Swaps in a minibinder against a Planctomycetota phage terminase small subunit

Target, the terminase small subunit (possibly one domain of it): MAEVEITTKNDAMAILKAANEDAPRERLIFYADCFCEYAEATENIERNGVIVANPRTGAPMQNPYLTVRERAMAKLKPMMRRINGDALWAKIDVLTD

Starting binder: RRFSLATIARALRHLADTLADELANADDDDDDDDDDVAATLRMISILLRASARIEEKVRRRAA

A model of the two together, with the target as the first chain:
Amino acid sequence: MAEVEITTKNDAMAILKAANEDAPRERLIFYADCFCEYAEATENIERNGVIVANPRTGAPMQNPYLTVRERAMAKLKPMMRRINGDALWAKIDVLTD
Amino acid sequence: RRFSLATIARALRHLADTLADELANADDDDDDDDDDVAATLRMISILLRASARIEEKVRRRAA
Repeated sequence: MAEVEITTKNDAMAILKAANEDAPRERLIFYADCFCEYAEATENIERNGVIVANPRTGAPMQNPYLTVRERAMAKLKPMMRRINGDALWAKIDVLTD
Repeated sequence: RRFSLATIARALRHLADTLADELANADDDDDDDDDDVAATLRMISILLRASARIEEKVRRRAA
């Protein structure tokens, strides 16, 4: 099957630790949560689209995950400046193998 | 929470595309810091490489 996955916050933390060895654990937890939010939001938006039905009224409304993804991305940007890209790529390769 | 490899690859690509769009929209006023631009370009490259590698593994496993 093609579903070996980054499945939990622990997998995200392992990747981020490899790519940012100096970060304190609390920062790694924060960034792992942000990445998981980003991935979940991406999945929802791809499945449901950017306009969804309001569950109370049925009227069209913006998918709330658009805001979630935007906030997660803003939180991830400072981490990306510090990241060791070669370590990131190598760790992703191992975890997905 | 579990994500498929395909979802991860799409998330990484979308993040890279969003960063690229921000660079394109950060015109003369905001993009004077060469270090920030270079770091962002490097991150875009890393995200795209990671996404492509994961997609290749998905294709290989689907065969």

All structures and binding outcomes here were computed, and none was measured.

1. The predicted binding call for p.Leu12Ile with p.Leu19Lys was a loss. In the binder's first helix, Leu12 had rested on target Phe35, and Leu19 on target Met73 and Met80. The variant had no reliable pose. A charged lysine plausibly suited those greasy methionines poorly, though the isoleucine may have contributed. The starting design remained the incumbent.

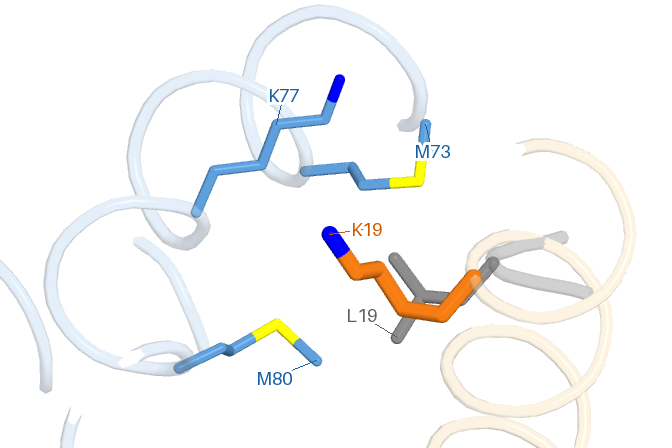
The p.Leu19Lys swap near target Met73, Lys77 and Met80, with the old side chain gray, the new one orange and target residues blue. The close-ups each come from a single predicted structure, whose polar contacts are dashed; the text goes by what most predictions agree on, which may be fewer bonds.

2. For the variant with p.Leu5His, p.Thr7Asn and p.Arg61Leu, predicted affinity fell. Binder Leu5 had packed on target Val4 and Thr96, Thr7 had touched target Glu43, and Arg61, in the second helix, had hydrogen-bonded to the backbone of target Thr96 and Asp97. Leucine's side chain cannot make such bonds, and histidine is a polar substitute for Leu5. With the docking uncertain, neither explanation could be checked.

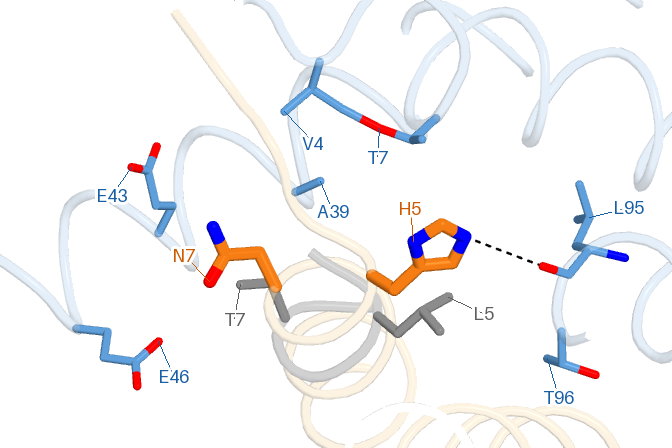
The p.Leu5His and p.Thr7Asn swaps, with target Val4, Glu43 and Thr96.

3. Introducing p.Thr7Ile and p.Leu15Met gave tighter predicted binding. Binder Ile7 still lay against target Glu43. Met15 kept the leucine's contacts with target Tyr38 and Met73 and also reached Phe35, although binder Leu12 lost that ring and Leu19 lost target Met80. Methionine's longer, flexible chain may have fitted this aromatic patch better, but the swaps were not separated. Both entered the incumbent.

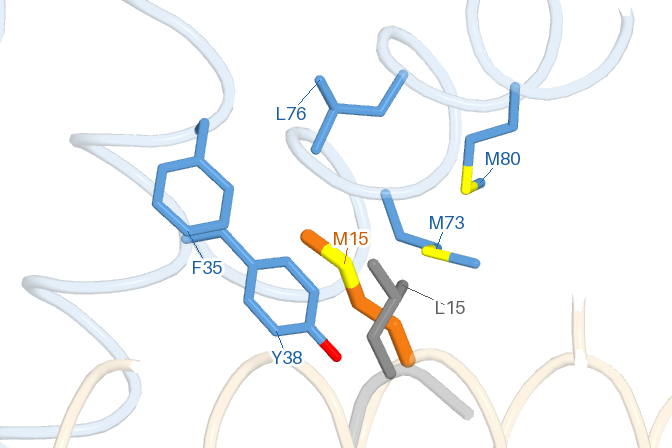
The p.Leu15Met swap among target Phe35, Tyr38 and Met73.

4. The combination of p.Arg2Tyr, p.Arg10Tyr and p.Met43Ser was flagged as down in predicted affinity, and its placement was unresolved. Binder Arg2 had touched target Ile6, Arg10 had formed a salt bridge with target Glu46, and Met43 had packed on target Met80. Tyrosine has no charge to offer a glutamate, and serine is small and polar, so lost charge pairing and lost packing were both plausible causes.

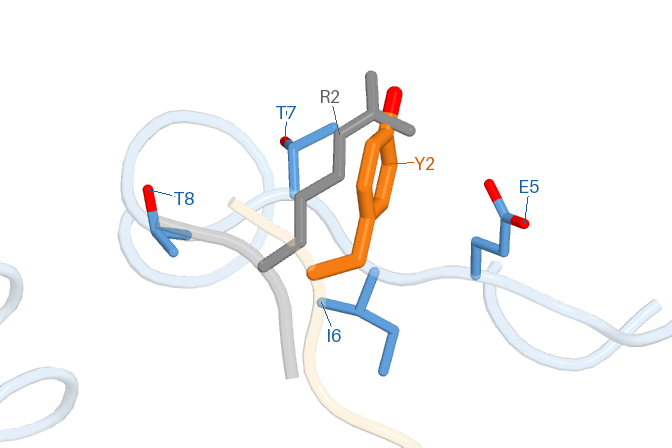
The p.Arg2Tyr swap beside target Glu5, Ile6, Thr7 and Thr8.

5. Predicted binding strength with p.Ile7Val and p.Glu22Lys seemed about level with the incumbent. The shorter binder Val7 only grazed target Ala39 and Glu43, and Lys22 gave up the glutamate's salt bridge to target Lys77. Meanwhile, binder Leu12 regained target Phe35, and Ala11 traded target Thr42 for Ala39. Either the bridge mattered little or the repacking offset it. The incumbent stayed.

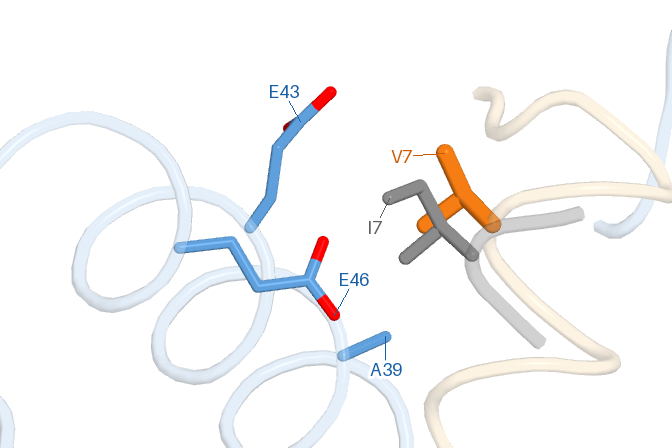
The p.Ile7Val swap near target Ala39, Glu43 and Glu46.

6. The computed call for p.Ile8Glu, p.Lys57His, p.Val58Met and p.Arg61Thr was a large loss, with no trustworthy pose. Binder Ile8 had packed on target Phe35, and Val58 on target Val4. Lys57 and Arg61 had paired with target Asp97 and Glu5, respectively. Putting an acid beside an aromatic ring while removing positive charge from an acidic region probably hurt, though no single swap could be blamed.

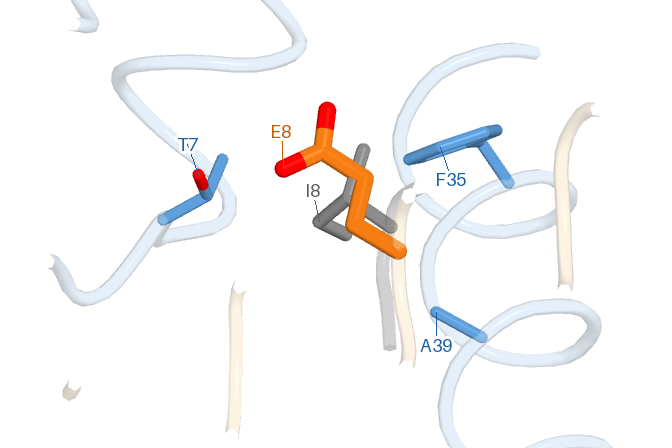
The p.Ile8Glu swap, laid onto the earlier design's pose, with target Thr7, Phe35 and Ala39.

7. With p.Arg1His, p.Ile8Met, p.Met15Lys and p.Leu19Ile, predicted affinity dropped sharply. Binder Arg1 had bridged to target Glu43, while Ile8, Met15 and Leu19 had together covered target Phe35, Tyr38 and Met73. No dependable complex emerged. Lys15 was a natural suspect, since burying a charge in a hydrophobic patch is costly, but it came with three other changes.

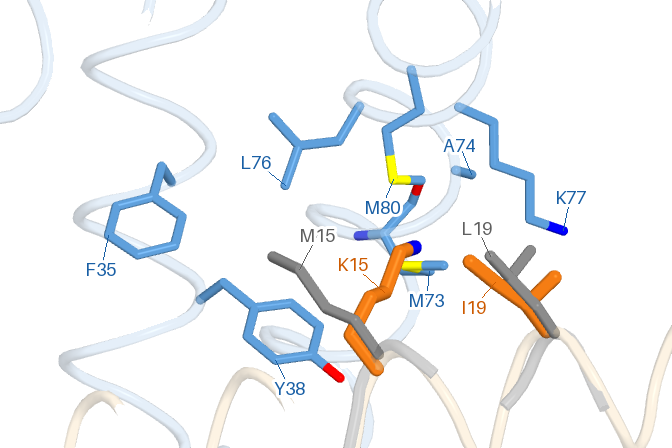
The p.Met15Lys and p.Leu19Ile swaps, laid onto the earlier design's pose, with target Phe35, Tyr38, Met73 and Met80.

8. Bringing in p.His14Thr and p.Ile54Leu tightened predicted binding. Binder His14 had hydrogen-bonded to target Tyr38 and Arg69, whereas Thr14 simply packed against them. In the second helix, Leu54 kept target Ile92 and added Thr96, and in the first, Leu12 returned to target Phe35. Better packing, perhaps with leucine's greater preference for helices, seemed to outweigh the lost hydrogen bonds. This became the incumbent.

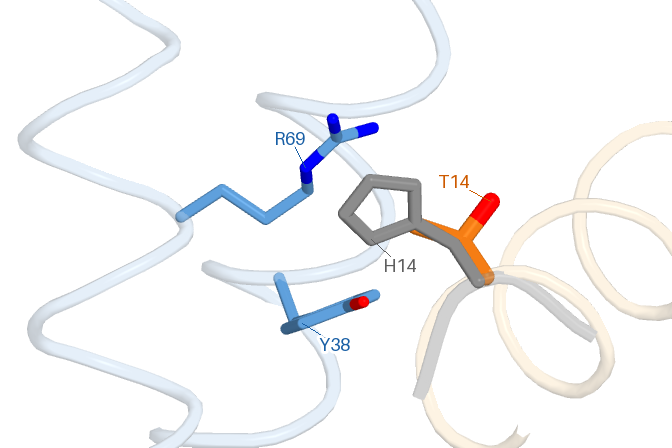
The p.His14Thr swap against target Tyr38 and Arg69.

9. The flag on predicted affinity for p.Ile7Met with p.Leu54Met pointed down. Binder Met7 still touched target Glu43, but Met54 held only target Ile92, letting go of Thr96. Binder Arg10 also slipped off target Thr42, while Ala11 gained Ala39. The flexible methionines may have fitted these sites less snugly than the branched residues they replaced.

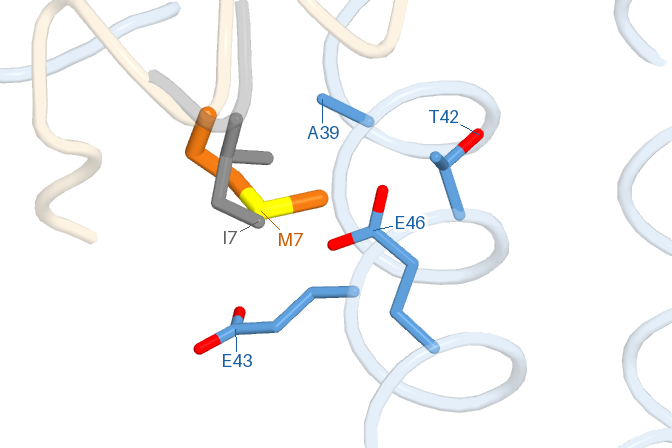
The p.Ile7Met swap near target Ala39, Thr42, Glu43 and Glu46.

10. Modelled binding for p.Phe3Val with p.Thr14Gln looked far weaker than the incumbent's. Phe3, in the binder's opening loop, had packed on target Cys36, Ala39 and Glu40 and made a backbone hydrogen bond with target Ile6. Val3 made only glancing contact. Gln14 retained the threonine's partners, so losing the ring was the likelier cause. A new salt bridge from binder Arg1 to target Glu40 did not make up the difference.

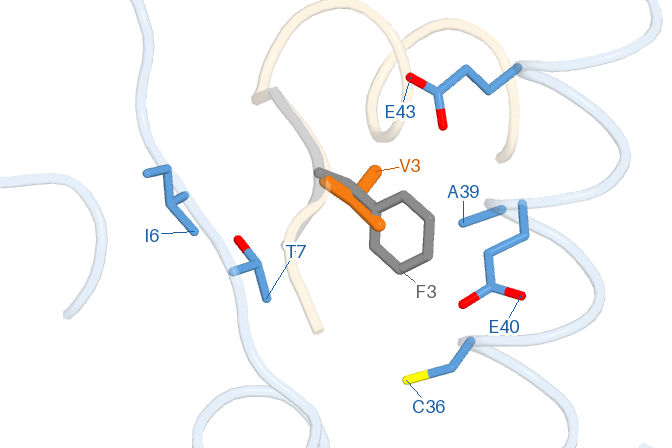
The p.Phe3Val swap with target Ile6, Cys36, Ala39 and Glu40.

11. For p.Arg1Met, p.Thr18Ser, p.Asp36Glu and p.Arg53Gly, the predicted call was a gain. Binder Met1 packed on target Glu40 in place of the arginine's salt bridge to Glu43. Position 18 had no lasting contact before or after, and Glu36 preserved the bridge to target Arg81. Gly53 gave up a bridge to target Asp93, but binder Leu54 and Lys57 now packed on target Trp89, perhaps because the bulky arginine had gone. All four swaps were carried forward.

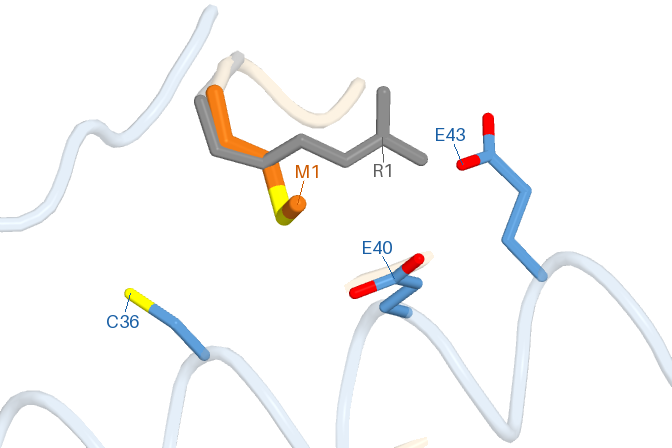
The p.Arg1Met swap near target Cys36, Glu40 and Glu43.

12. For the variant carrying p.Arg2Gln, p.Leu5Met, p.Leu12Ile and p.Leu47Phe, computed affinity fell steeply, and the binder could not be placed with confidence. Its Arg2 and Leu12 had only brushed the target, while Leu5 had packed on target Thr96 and Leu47 on target Met80. Phenylalanine might have crowded that methionine, or isoleucine strained the helix, but the contacts did not explain so large a drop.

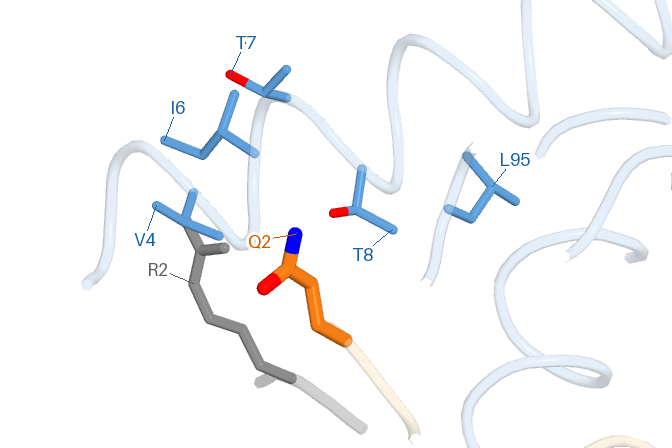
The p.Arg2Gln swap near target Val4, Ile6, Thr7 and Thr8.

13. Making p.Met1Gln, p.Ser4Arg, p.Ile7Ala and p.Lys57Tyr gave much looser predicted binding and no settled pose. Binder Met1 had packed on target Glu40, Ile7 on target Glu43 and Glu46, and Ser4 had scarcely touched anything. Lys57 had lain along target Trp89 and Thr96 while pairing with Asp93 and Asp97. Tyrosine could not supply that charge and alanine offered little to pack with, so either may have contributed.

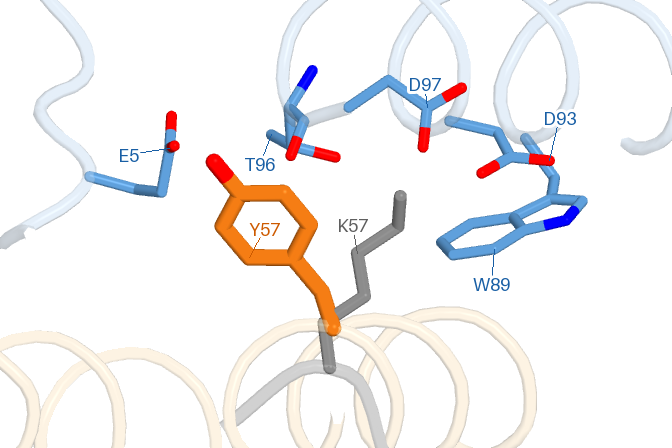
The p.Lys57Tyr swap, laid onto the earlier design's pose, with target Trp89, Asp93, Thr96 and Asp97.

14. Predicted affinity for p.Asn25Asp, p.Asp32Leu and p.Ala39Ile was flagged as up. Binder positions 25 and 32 made no persistent target contact with either residue. Ile39, in the second helix, packed on target Arg81, which alanine had hardly reached, plausibly using the arginine's nonpolar stem. Far from these swaps, binder Met1 gained a hydrogen bond to target Thr8, and Phe3 packed on it too. The credit could not be divided, and all three joined the incumbent.

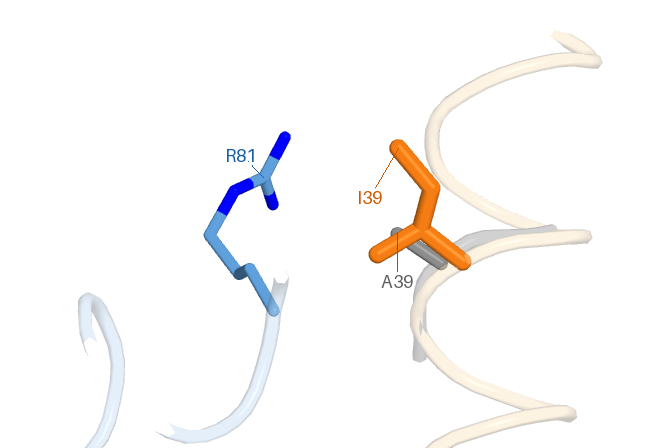
The p.Ala39Ile swap beside target Arg81.

15. Binding with p.Met15Leu, p.Gly53Arg and p.Leu54Ile, all returns to starting residues, appeared far weaker in the prediction. Binder Leu15 fell short of target Phe35, although Leu12 picked it up. Ile54 kept target Ile92 but lost Trp89 and Thr96, and the opening loop came away from target Thr8. Arg53 restored its salt bridge to target Asp93, which apparently could not compensate.

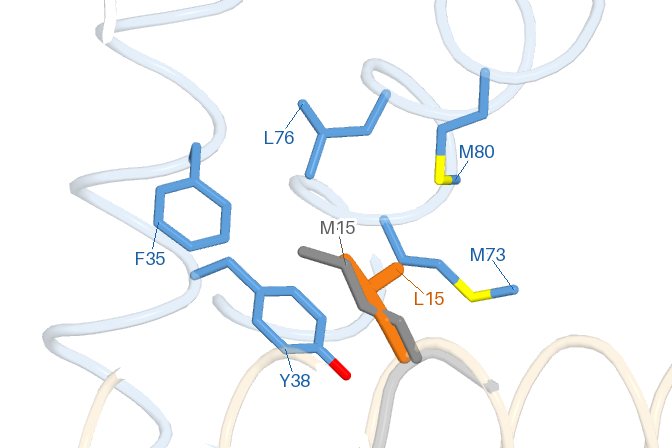
The p.Met15Leu swap among target Phe35, Tyr38 and Met73.

16. The modelled call on p.Ile39Gln, p.Arg42Lys and p.Ala50Val was a loss. Binder Gln39 still packed on target Arg81 and added a hydrogen bond to its backbone, and Val50 pressed on target Trp89. However, Lys42 lost the arginine's hydrogen bonds to the backbone of target Arg81 and Ile83, and the opening loop shed contacts with target Val4 and Thr8. Arginine's branched head may have been needed to span those backbone sites.

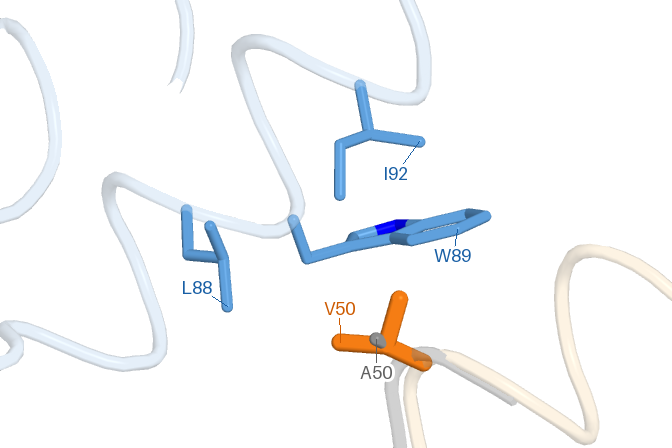
The p.Ala50Val swap near target Leu88, Trp89 and Ile92.

17. For p.Met1Arg with p.Gly53Arg, predicted affinity declined. The binder's arginines restored salt bridges to target Glu43 and Asp93, respectively. Yet Arg1 lacked the methionine's hydrogen bonds and packing with target Thr8, and binder Leu54 and Lys57 both left target Trp89. Here the added charge pairs seemed worth less than the close fit they displaced.

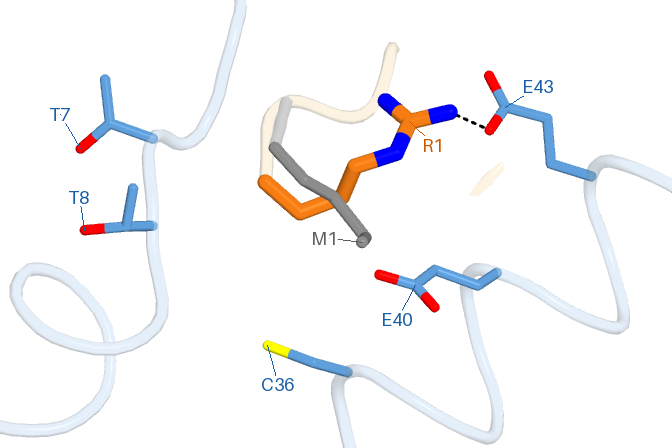
The p.Met1Arg swap with target Thr8, Glu40 and Glu43.

The best design overall was variant 14, which also carried the swaps from variants 3, 8 and 11. Its predicted binding was far better than the starting design's, and its interface was modelled with confidence.

Final binder: MRFSLAIIARALRTMADSLADELADADDDDDLDDDEVAITLRMISILLRASAGLEEKVRRRAA

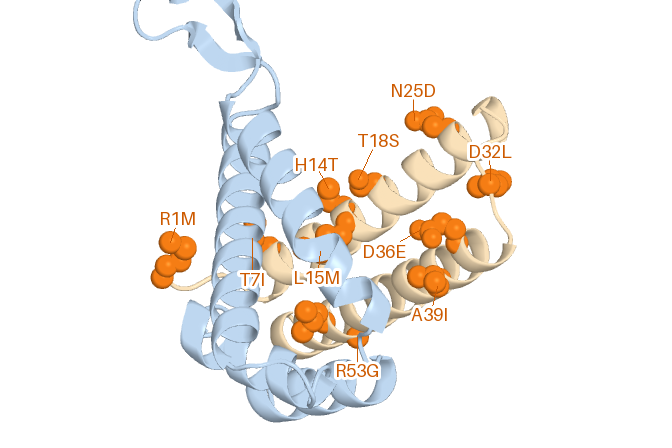
The whole final complex, with the target pale blue, the binder pale orange and side chains that differ from the start as orange spheres.

For this target, the predictions favored a binder with well-fitted nonpolar side chains, although swaps always came in groups and single-position preferences remained inferences. The opening loop did best with Met1 and an aromatic Phe3 against target Thr8 and the Cys36 to Glu40 stretch. The first helix favored Leu5 near target Val4, branched Ile7 against target Glu43, Met15 across target Phe35, Tyr38 and Met73, and Leu19 beside it. The second favored Ile39 on target Arg81, Met43 and Leu47 on target Met80, and Leu54 on target Trp89, Ile92 and Thr96, with little bulk at position 53.

The favored polar contacts were binder Arg10 with target Glu46, an acid at position 36 with target Arg81, Lys57 with target Asp93 and Asp97, and Arg42 and Arg61 with the target's backbone. The predictions argued against charges at binder positions 8, 15 and 19, against shrinking Phe3 or replacing Lys57, and against arginines at positions 1 and 53 that gained salt bridges at the apparent expense of packing.